RimI, from Rhodobacterales, is an acetylase of ribosomal protein S18. The target sequence, possibly a single domain of the protein, was: MTAAIRPATRDDAPALAEAQVAAWHATYPGMVPPPMLEAMTVARRAPLWVRILEAGQSVTLVSEAGGLTGFVSVGAQRTERHKATYAGEIYALYIHPEAQGQGHGAALMRAGAARLRAAGHGAASLWVMSGNARARRFYEHLGGALLEEQTVPVEGGSFDEVAYGWRDLSPLAGK

The site spanned helices, strands and loops, and mixed aromatic, aliphatic and charged side chains. The binder was a 63-residue miniprotein, and each round was compared with the parent sequence, the best design up to that point. All structures and effects on binding described here were predicted by computation, and none was measured.

The starting binder sequence was: MRLRKDDGEIDVEEILRSLVDFPEGDPRVDLRRAVSDFDLSREEFEELYREFLKLLREYYGAS

Structure prediction before any mutation:
Amino acid sequence: MTAAIRPATRDDAPALAEAQVAAWHATYPGMVPPPMLEAMTVARRAPLWVRILEAGQSVTLVSEAGGLTGFVSVGAQRTERHKATYAGEIYALYIHPEAQGQGHGAALMRAGAARLRAAGHGAASLWVMSGNARARRFYEHLGGALLEEQTVPVEGGSFDEVAYGWRDLSPLAGK
Amino acid sequence: MRLRKDDGEIDVEEILRSLVDFPEGDPRVDLRRAVSDFDLSREEFEELYREFLKLLREYYGAS
């Protein structure tokens, strides 16, 4: 059924960290170098979430069904070459592995798009791992257009990602 | 395109501050996304990366 969507509060920081860490460890083995995965822990992420929420420079929305099942974070575009067309950016979308496939991702994307539009951003882009076929299909079904690919050398290997864009967030926000 | 200019269109500090406000995962990836459209030498990128790590430590602390 439909998940309840609400803004995150500072008290959500441990649950946000847990959901992000769980999603990373369920999804990214074999896609990101082991040192990057090993660094993704609740102990390291929870303090970052406290500061992210205190800074107030992004909007984080959570989905709930009994407990926190996922989140989306959105804000102003940070990739310089995307700014001219995509003033907004979807920074993160993570669904707890146990809650996947239940419409929470679509609900979060809809709510995030609405918040981007309310902030004056009519278009947005995001980055997703090249090898994350499930997420890429999901974004394409929501109307995202493939923009580009990027490979970043990192310790222990490389980080291979692609960008998707929505030139008009209205359809996503209104569904 | 150089990031540091006296009449600059893009402020390096502003770019780094925006990244500090939402560290997504790996700092090198975050920085590369932000500055990939600029014509930076390898040495210039590594200098920015070191500055970014310094700001992350100042903002979030070492532990």

## Round 1

D21H, A34S and F38Y gave a predicted loss. In the parent, binder Asp21 rested against target Gln57, Phe38 lay on target Glu80, and Ala34 only grazed that loop. The variant could not be placed reliably on the target, so the cause remained unclear.

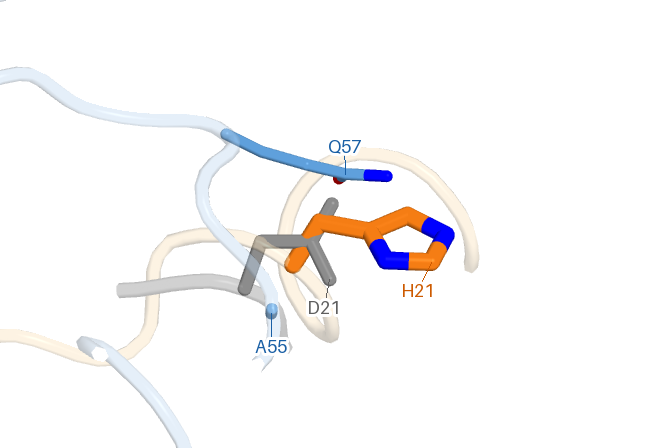
D21H near target Ala55 and Gln57, with the old side chain gray, the new one orange and target residues blue. Each close-up shows one of several predicted models, with close polar atoms joined by dashes; the description keeps to bonds found in a majority of the models.

## Round 2

The predicted effect of E24A and R28N was negative. Binder Glu24 had been only marginally in contact, while Arg28, in the second helix, leaned on target Val154. The shorter asparagine may have lacked that reach, but no dependable complex emerged to show it.

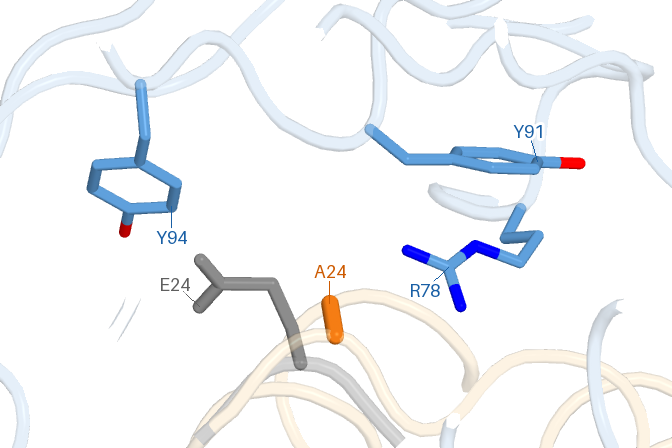
E24A with target Arg78, Tyr91 and Tyr94.

## Round 3

I10G, D26F and Y59E produced a large predicted loss and an uncertain binding position. Binder Asp26 had touched target Met36 from a loop, whereas Ile10 and Tyr59 were peripheral. Phenylalanine might have crowded the loop, or glycine might have loosened the binder's second strand.

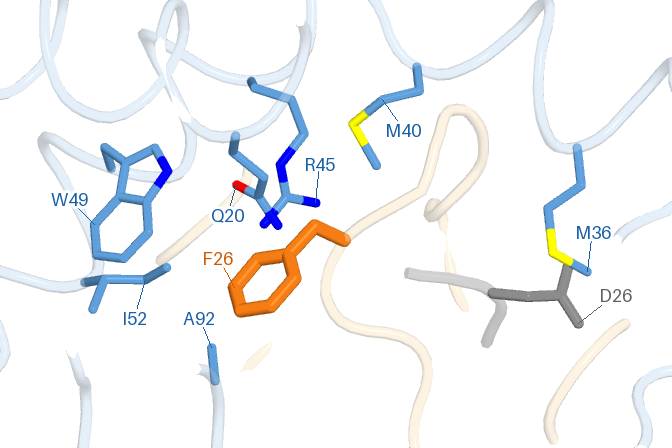
D26F overlaid on the parent's pose, near target Met36, Arg45 and Trp49.

## Round 4

E24N, V29I and Y59Q led to a predicted loss, with no trustworthy placement. Of the three binder residues, only Val29 had made a firm contact, against target Phe159. Isoleucine's extra carbon may have fitted poorly, although the changes were not separated.

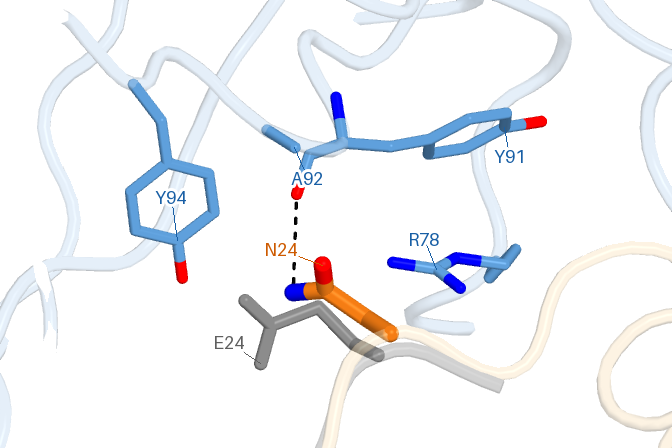
E24N with target Arg78, Tyr91, Ala92 and Tyr94.

## Round 5

For F22W, S36Y and Y59F, the predicted effect was strongly negative. Binder Phe22 had nestled among target Trp49, Ile52, Ser73, Tyr91 and Ala92, and Ser36 had hydrogen-bonded to target Arg81. Both replacements added bulk that may not have fitted, and the complex was left unresolved.

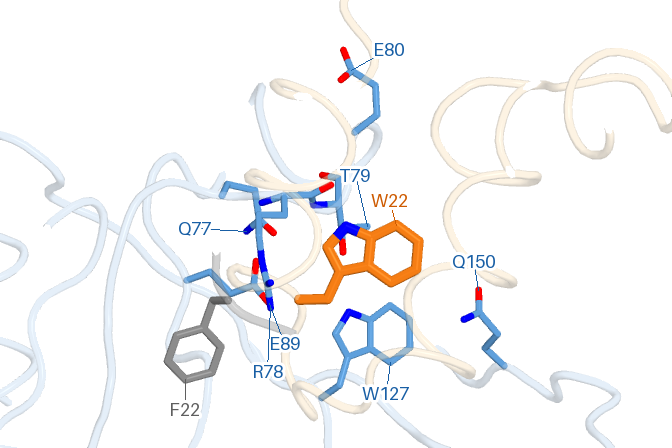
F22W overlaid on the parent's pose, with target Arg78, Glu89 and Trp127.

## Round 6

V29L, R33K and F38L brought a large predicted loss and no reliable model. Binder Arg33 had lain against target Trp127 and formed a salt bridge with target Glu161. Lysine kept the charge but lacked the flat guanidinium group suited to both partners. The leucines also altered residues facing target Phe159 and Glu80.

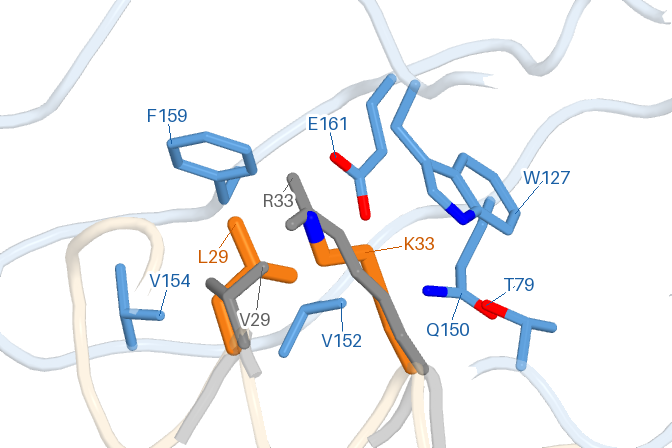
R33K and V29L overlaid on the parent's pose, with target Trp127, Phe159 and Glu161.

## Round 7

F22N and E24Q gave a large predicted gain and were carried forward. Binder Asn22 retained the backbone hydrogen bond to target Arg78 and the contact with target Tyr91. Gln24 took over the phenylalanine's contacts with target Trp49 and Ile52, also met Tyr91, and hydrogen-bonded to target Ser73 and, through a backbone bond, Arg45. Elsewhere, binder Asp30 gained a salt bridge with target Arg78.

The smaller residue at 22 probably made room for a neutral amide, which is easier to bury than glutamate. Neither change was tested alone.

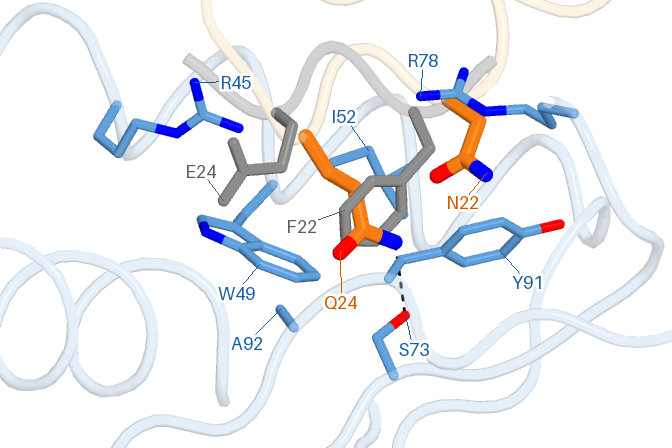
F22N and E24Q with target Arg45, Trp49, Ile52, Ser73, Arg78 and Tyr91.

## Round 8

A large predicted loss followed D26N, V29I and R33Y, and the variant found no convincing position. Tyrosine could not reproduce binder Arg33's salt bridge with target Glu161, a plausible cause. The binder residues facing target Met36, Val152 and Phe159 had changed as well.

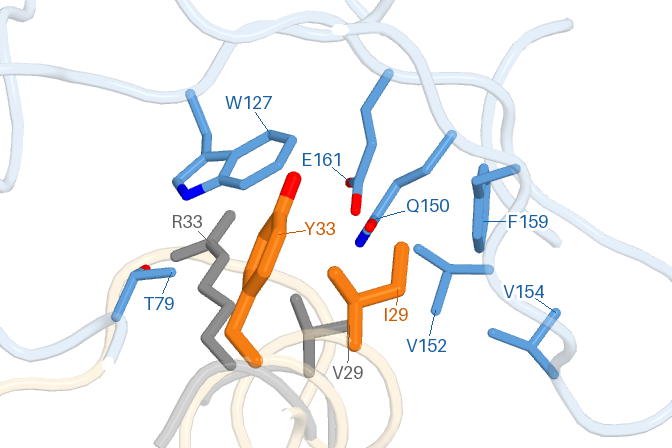
R33Y and V29I with target Trp127, Val152, Phe159 and Glu161.

## Round 9

The predicted effect of V20A, D26P and R32F was positive, and all three entered the parent sequence. Binder Arg32 had touched only target Val152, whereas Phe32 spread across target Gln150, Val152 and Pro153, a surface plausibly suited to a flat ring. Pro26 met target Trp24 instead of Met36 and may have stiffened the loop. Binder position 20 remained peripheral, and Lys5 gained contact with target Glu80.

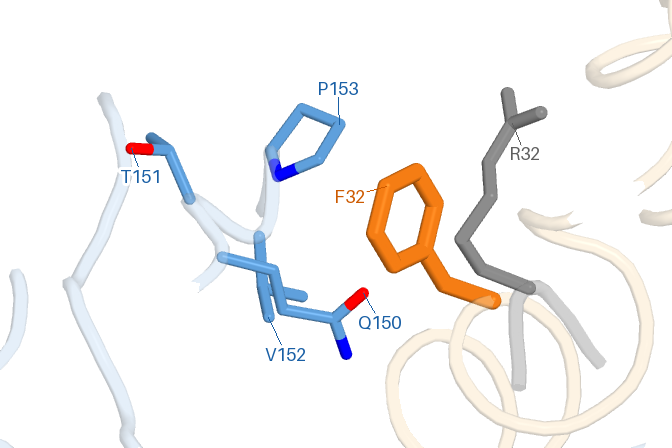
R32F with target Gln150, Thr151, Val152 and Pro153.

## Round 10

R33N, A34Q and F38W resulted in a large predicted loss, without a credible complex. Binder Ala34 and Phe38 had made only glancing contacts in this parent. That pointed toward position 33, where a short, neutral asparagine could not form the salt bridge to target Glu161.

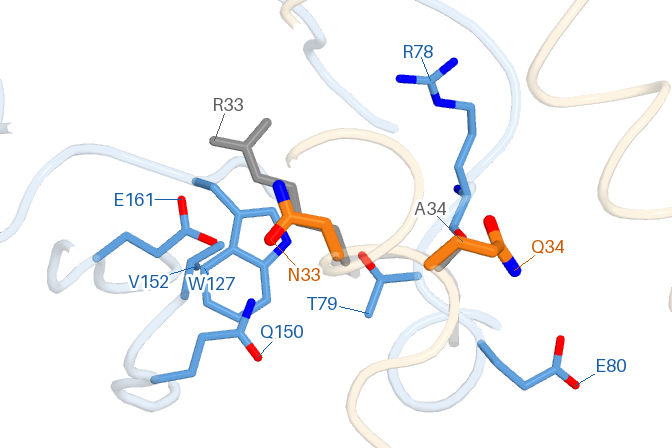
R33N and A34Q overlaid on the parent's pose, with target Glu80, Trp127 and Glu161.

## Round 11

K5A and V12A were predicted to be neutral and were not retained. Binder position 5 lost its salt bridge with target Glu80, while position 12 stayed off the interface. Binder Asp37 picked up contacts with target Glu80 and the Arg81 backbone, which may have compensated.

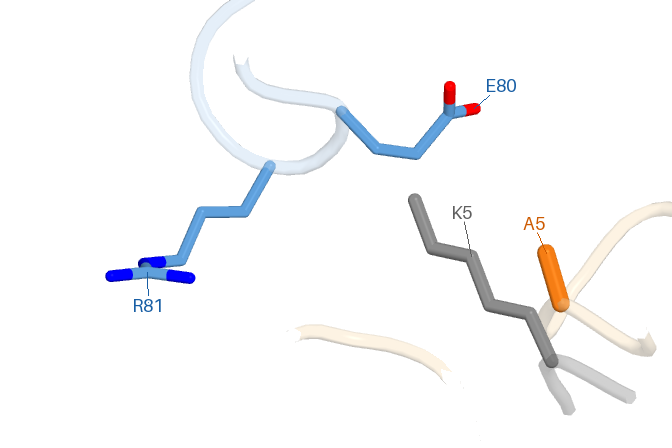
K5A with target Glu80 and Arg81.

## Round 12

P23R and Y59A caused a large predicted loss. Binder Pro23 had sat against target Leu48 and Ile52, with a backbone hydrogen bond to target Arg45. Arginine kept only the Leu48 contact and brought positive charge near target Arg51, probably a repulsive pairing. Binder Gln24 and Gly25 each lost a backbone hydrogen bond, and position 59 lost its faint target contact.

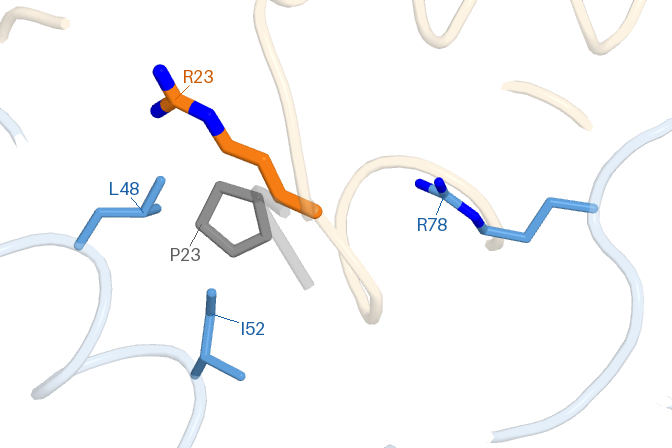
P23R with target Leu48, Ile52 and Arg78.

## Round 13

The predicted effect of R28Y, F32A and R33A was strongly negative, and no placement was dependable. The alanines removed binder side chains that had covered target Gln150, Val152, Pro153 and Trp127 and paired with Glu161. This probably stripped much of the second helix's grip, whatever tyrosine did beside target Val154.

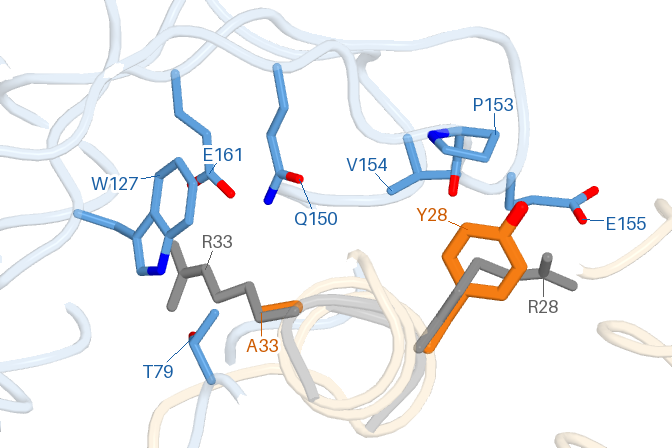
R33A and R28Y overlaid on the parent's pose, with target Trp127, Val154 and Glu161.

## Round 14

F32E, S36K and D37A yielded a large predicted loss and an unresolved complex. Glutamate put a charge where the binder's ring had covered target Val152 and Pro153. Binder Ser36 and Asp37 had both contacted target Arg81, and adding a positive charge while removing a negative one probably disfavored that approach.

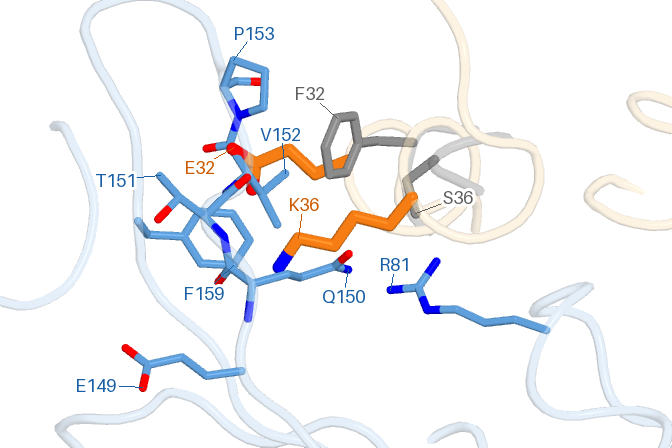
F32E and S36K overlaid on the parent's pose, with target Arg81, Val152 and Pro153.

## Round 15

With L19P, D21E and F32W, the predicted loss was large and the binding position uncertain. Binder Leu19 had rested on target Arg78, and proline could have disrupted the first helix. Glutamate lengthened the side chain that paired with target Arg51, and tryptophan enlarged the ring at 32, so several explanations remained open.

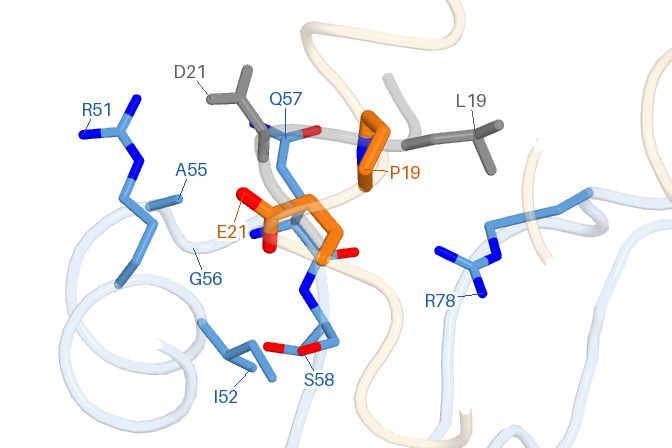
D21E and L19P overlaid on the parent's pose, with target Arg51, Ala55 and Arg78.

## Round 16

V12A, R17K and L53E gave a predicted gain and were carried forward. None of these binder positions consistently touched the target before or after, so direct contacts did not explain the result. Elsewhere, binder Ser18 gained a hydrogen bond to target Gln57, Pro26 reached target Met36, and Arg28 met target Pro153, while Gly25 lost a backbone bond. A subtle shift in the binder's fold was one possibility.

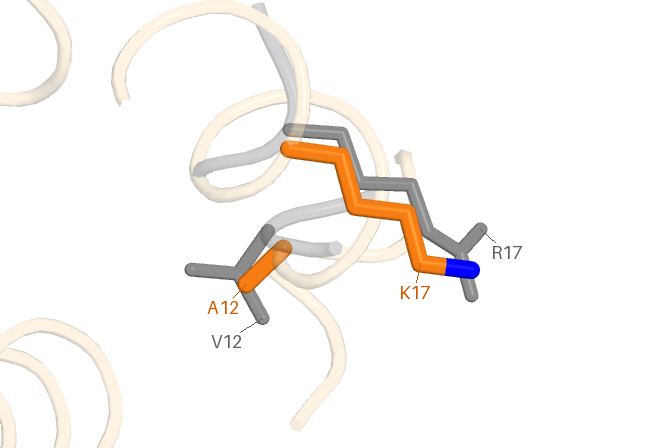
V12A and R17K, with no target residue close enough to be drawn.

## Round 17

Q24R, P26K and V29I had a negative predicted effect. Binder Arg24 still reached target Ser73 and Tyr91, but lost the backbone bond to target Arg45 and sat near target Arg78. Lys26 gave up target Met36 and approached Arg45. These like-charge pairings probably outweighed new contacts, such as that of binder Ile29 with target Val154.

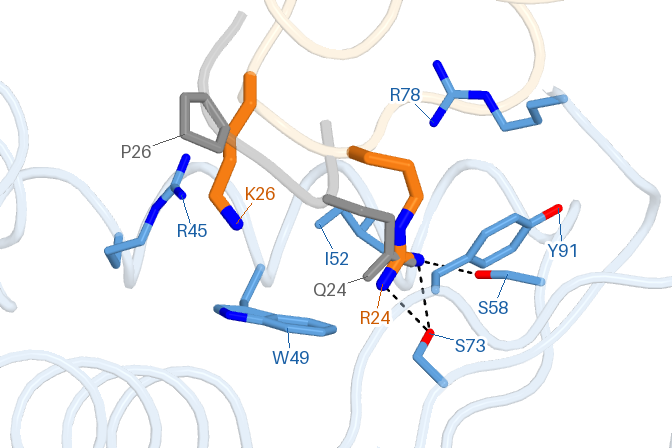
Q24R and P26K with target Arg45, Ser73, Arg78 and Tyr91.

## Round 18

A20Q, F32V and F38W produced a large predicted loss. Binder Val32 touched only target Val152, apparently too small to span Gln150 and Pro153 as well. Binder positions 38 and 5 both lost contact with target Glu80, while position 20 stayed marginal.

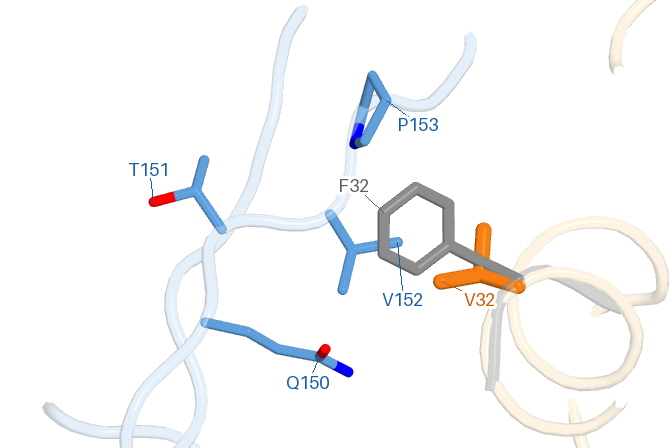
F32V with target Gln150, Thr151, Val152 and Pro153.

## Resulting design

The best design came from round 16 and carried V12A, R17K, V20A, F22N, E24Q, D26P, R32F and L53E. It showed a large predicted gain over the start, with a confidently modelled interface.

Its sequence was: MRLRKDDGEIDAEEILKSLADNPQGPPRVDLFRAVSDFDLSREEFEELYREFEKLLREYYGAS

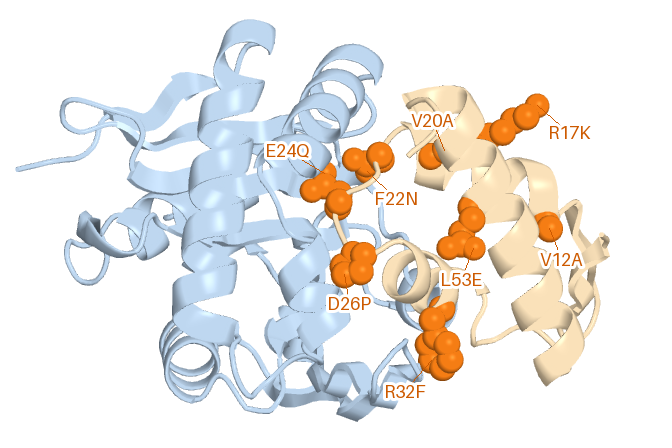
The whole final complex, with the target pale blue, the binder pale orange and side chains differing from the start as orange spheres.

## What the predictions favored

Two binder segments carried most of the interface, although grouped changes left individual contributions uncertain. In the loop after the first helix, the predictions favored a compact asparagine at 22, paired with a neutral glutamine at 24 that reached target Ser73 and Tyr91. They also favored prolines at 23 and 26, against target Leu48 and Ile52 and target Trp24 and Met36, respectively.

In the second helix, they favored valine at 29 on target Phe159, phenylalanine at 32 across target Gln150 to Pro153, and arginine at 33 against target Trp127 and Glu161. Binder Asp21, Asp30 and Asp37 complemented target Arg51, Arg78 and Arg81.

The predictions argued against positive charge at binder positions 23, 24, 26 and 36, all near target arginines. They also disfavored every variant that replaced Val29, Phe32, Arg33 or Phe38, even with a chemically similar residue.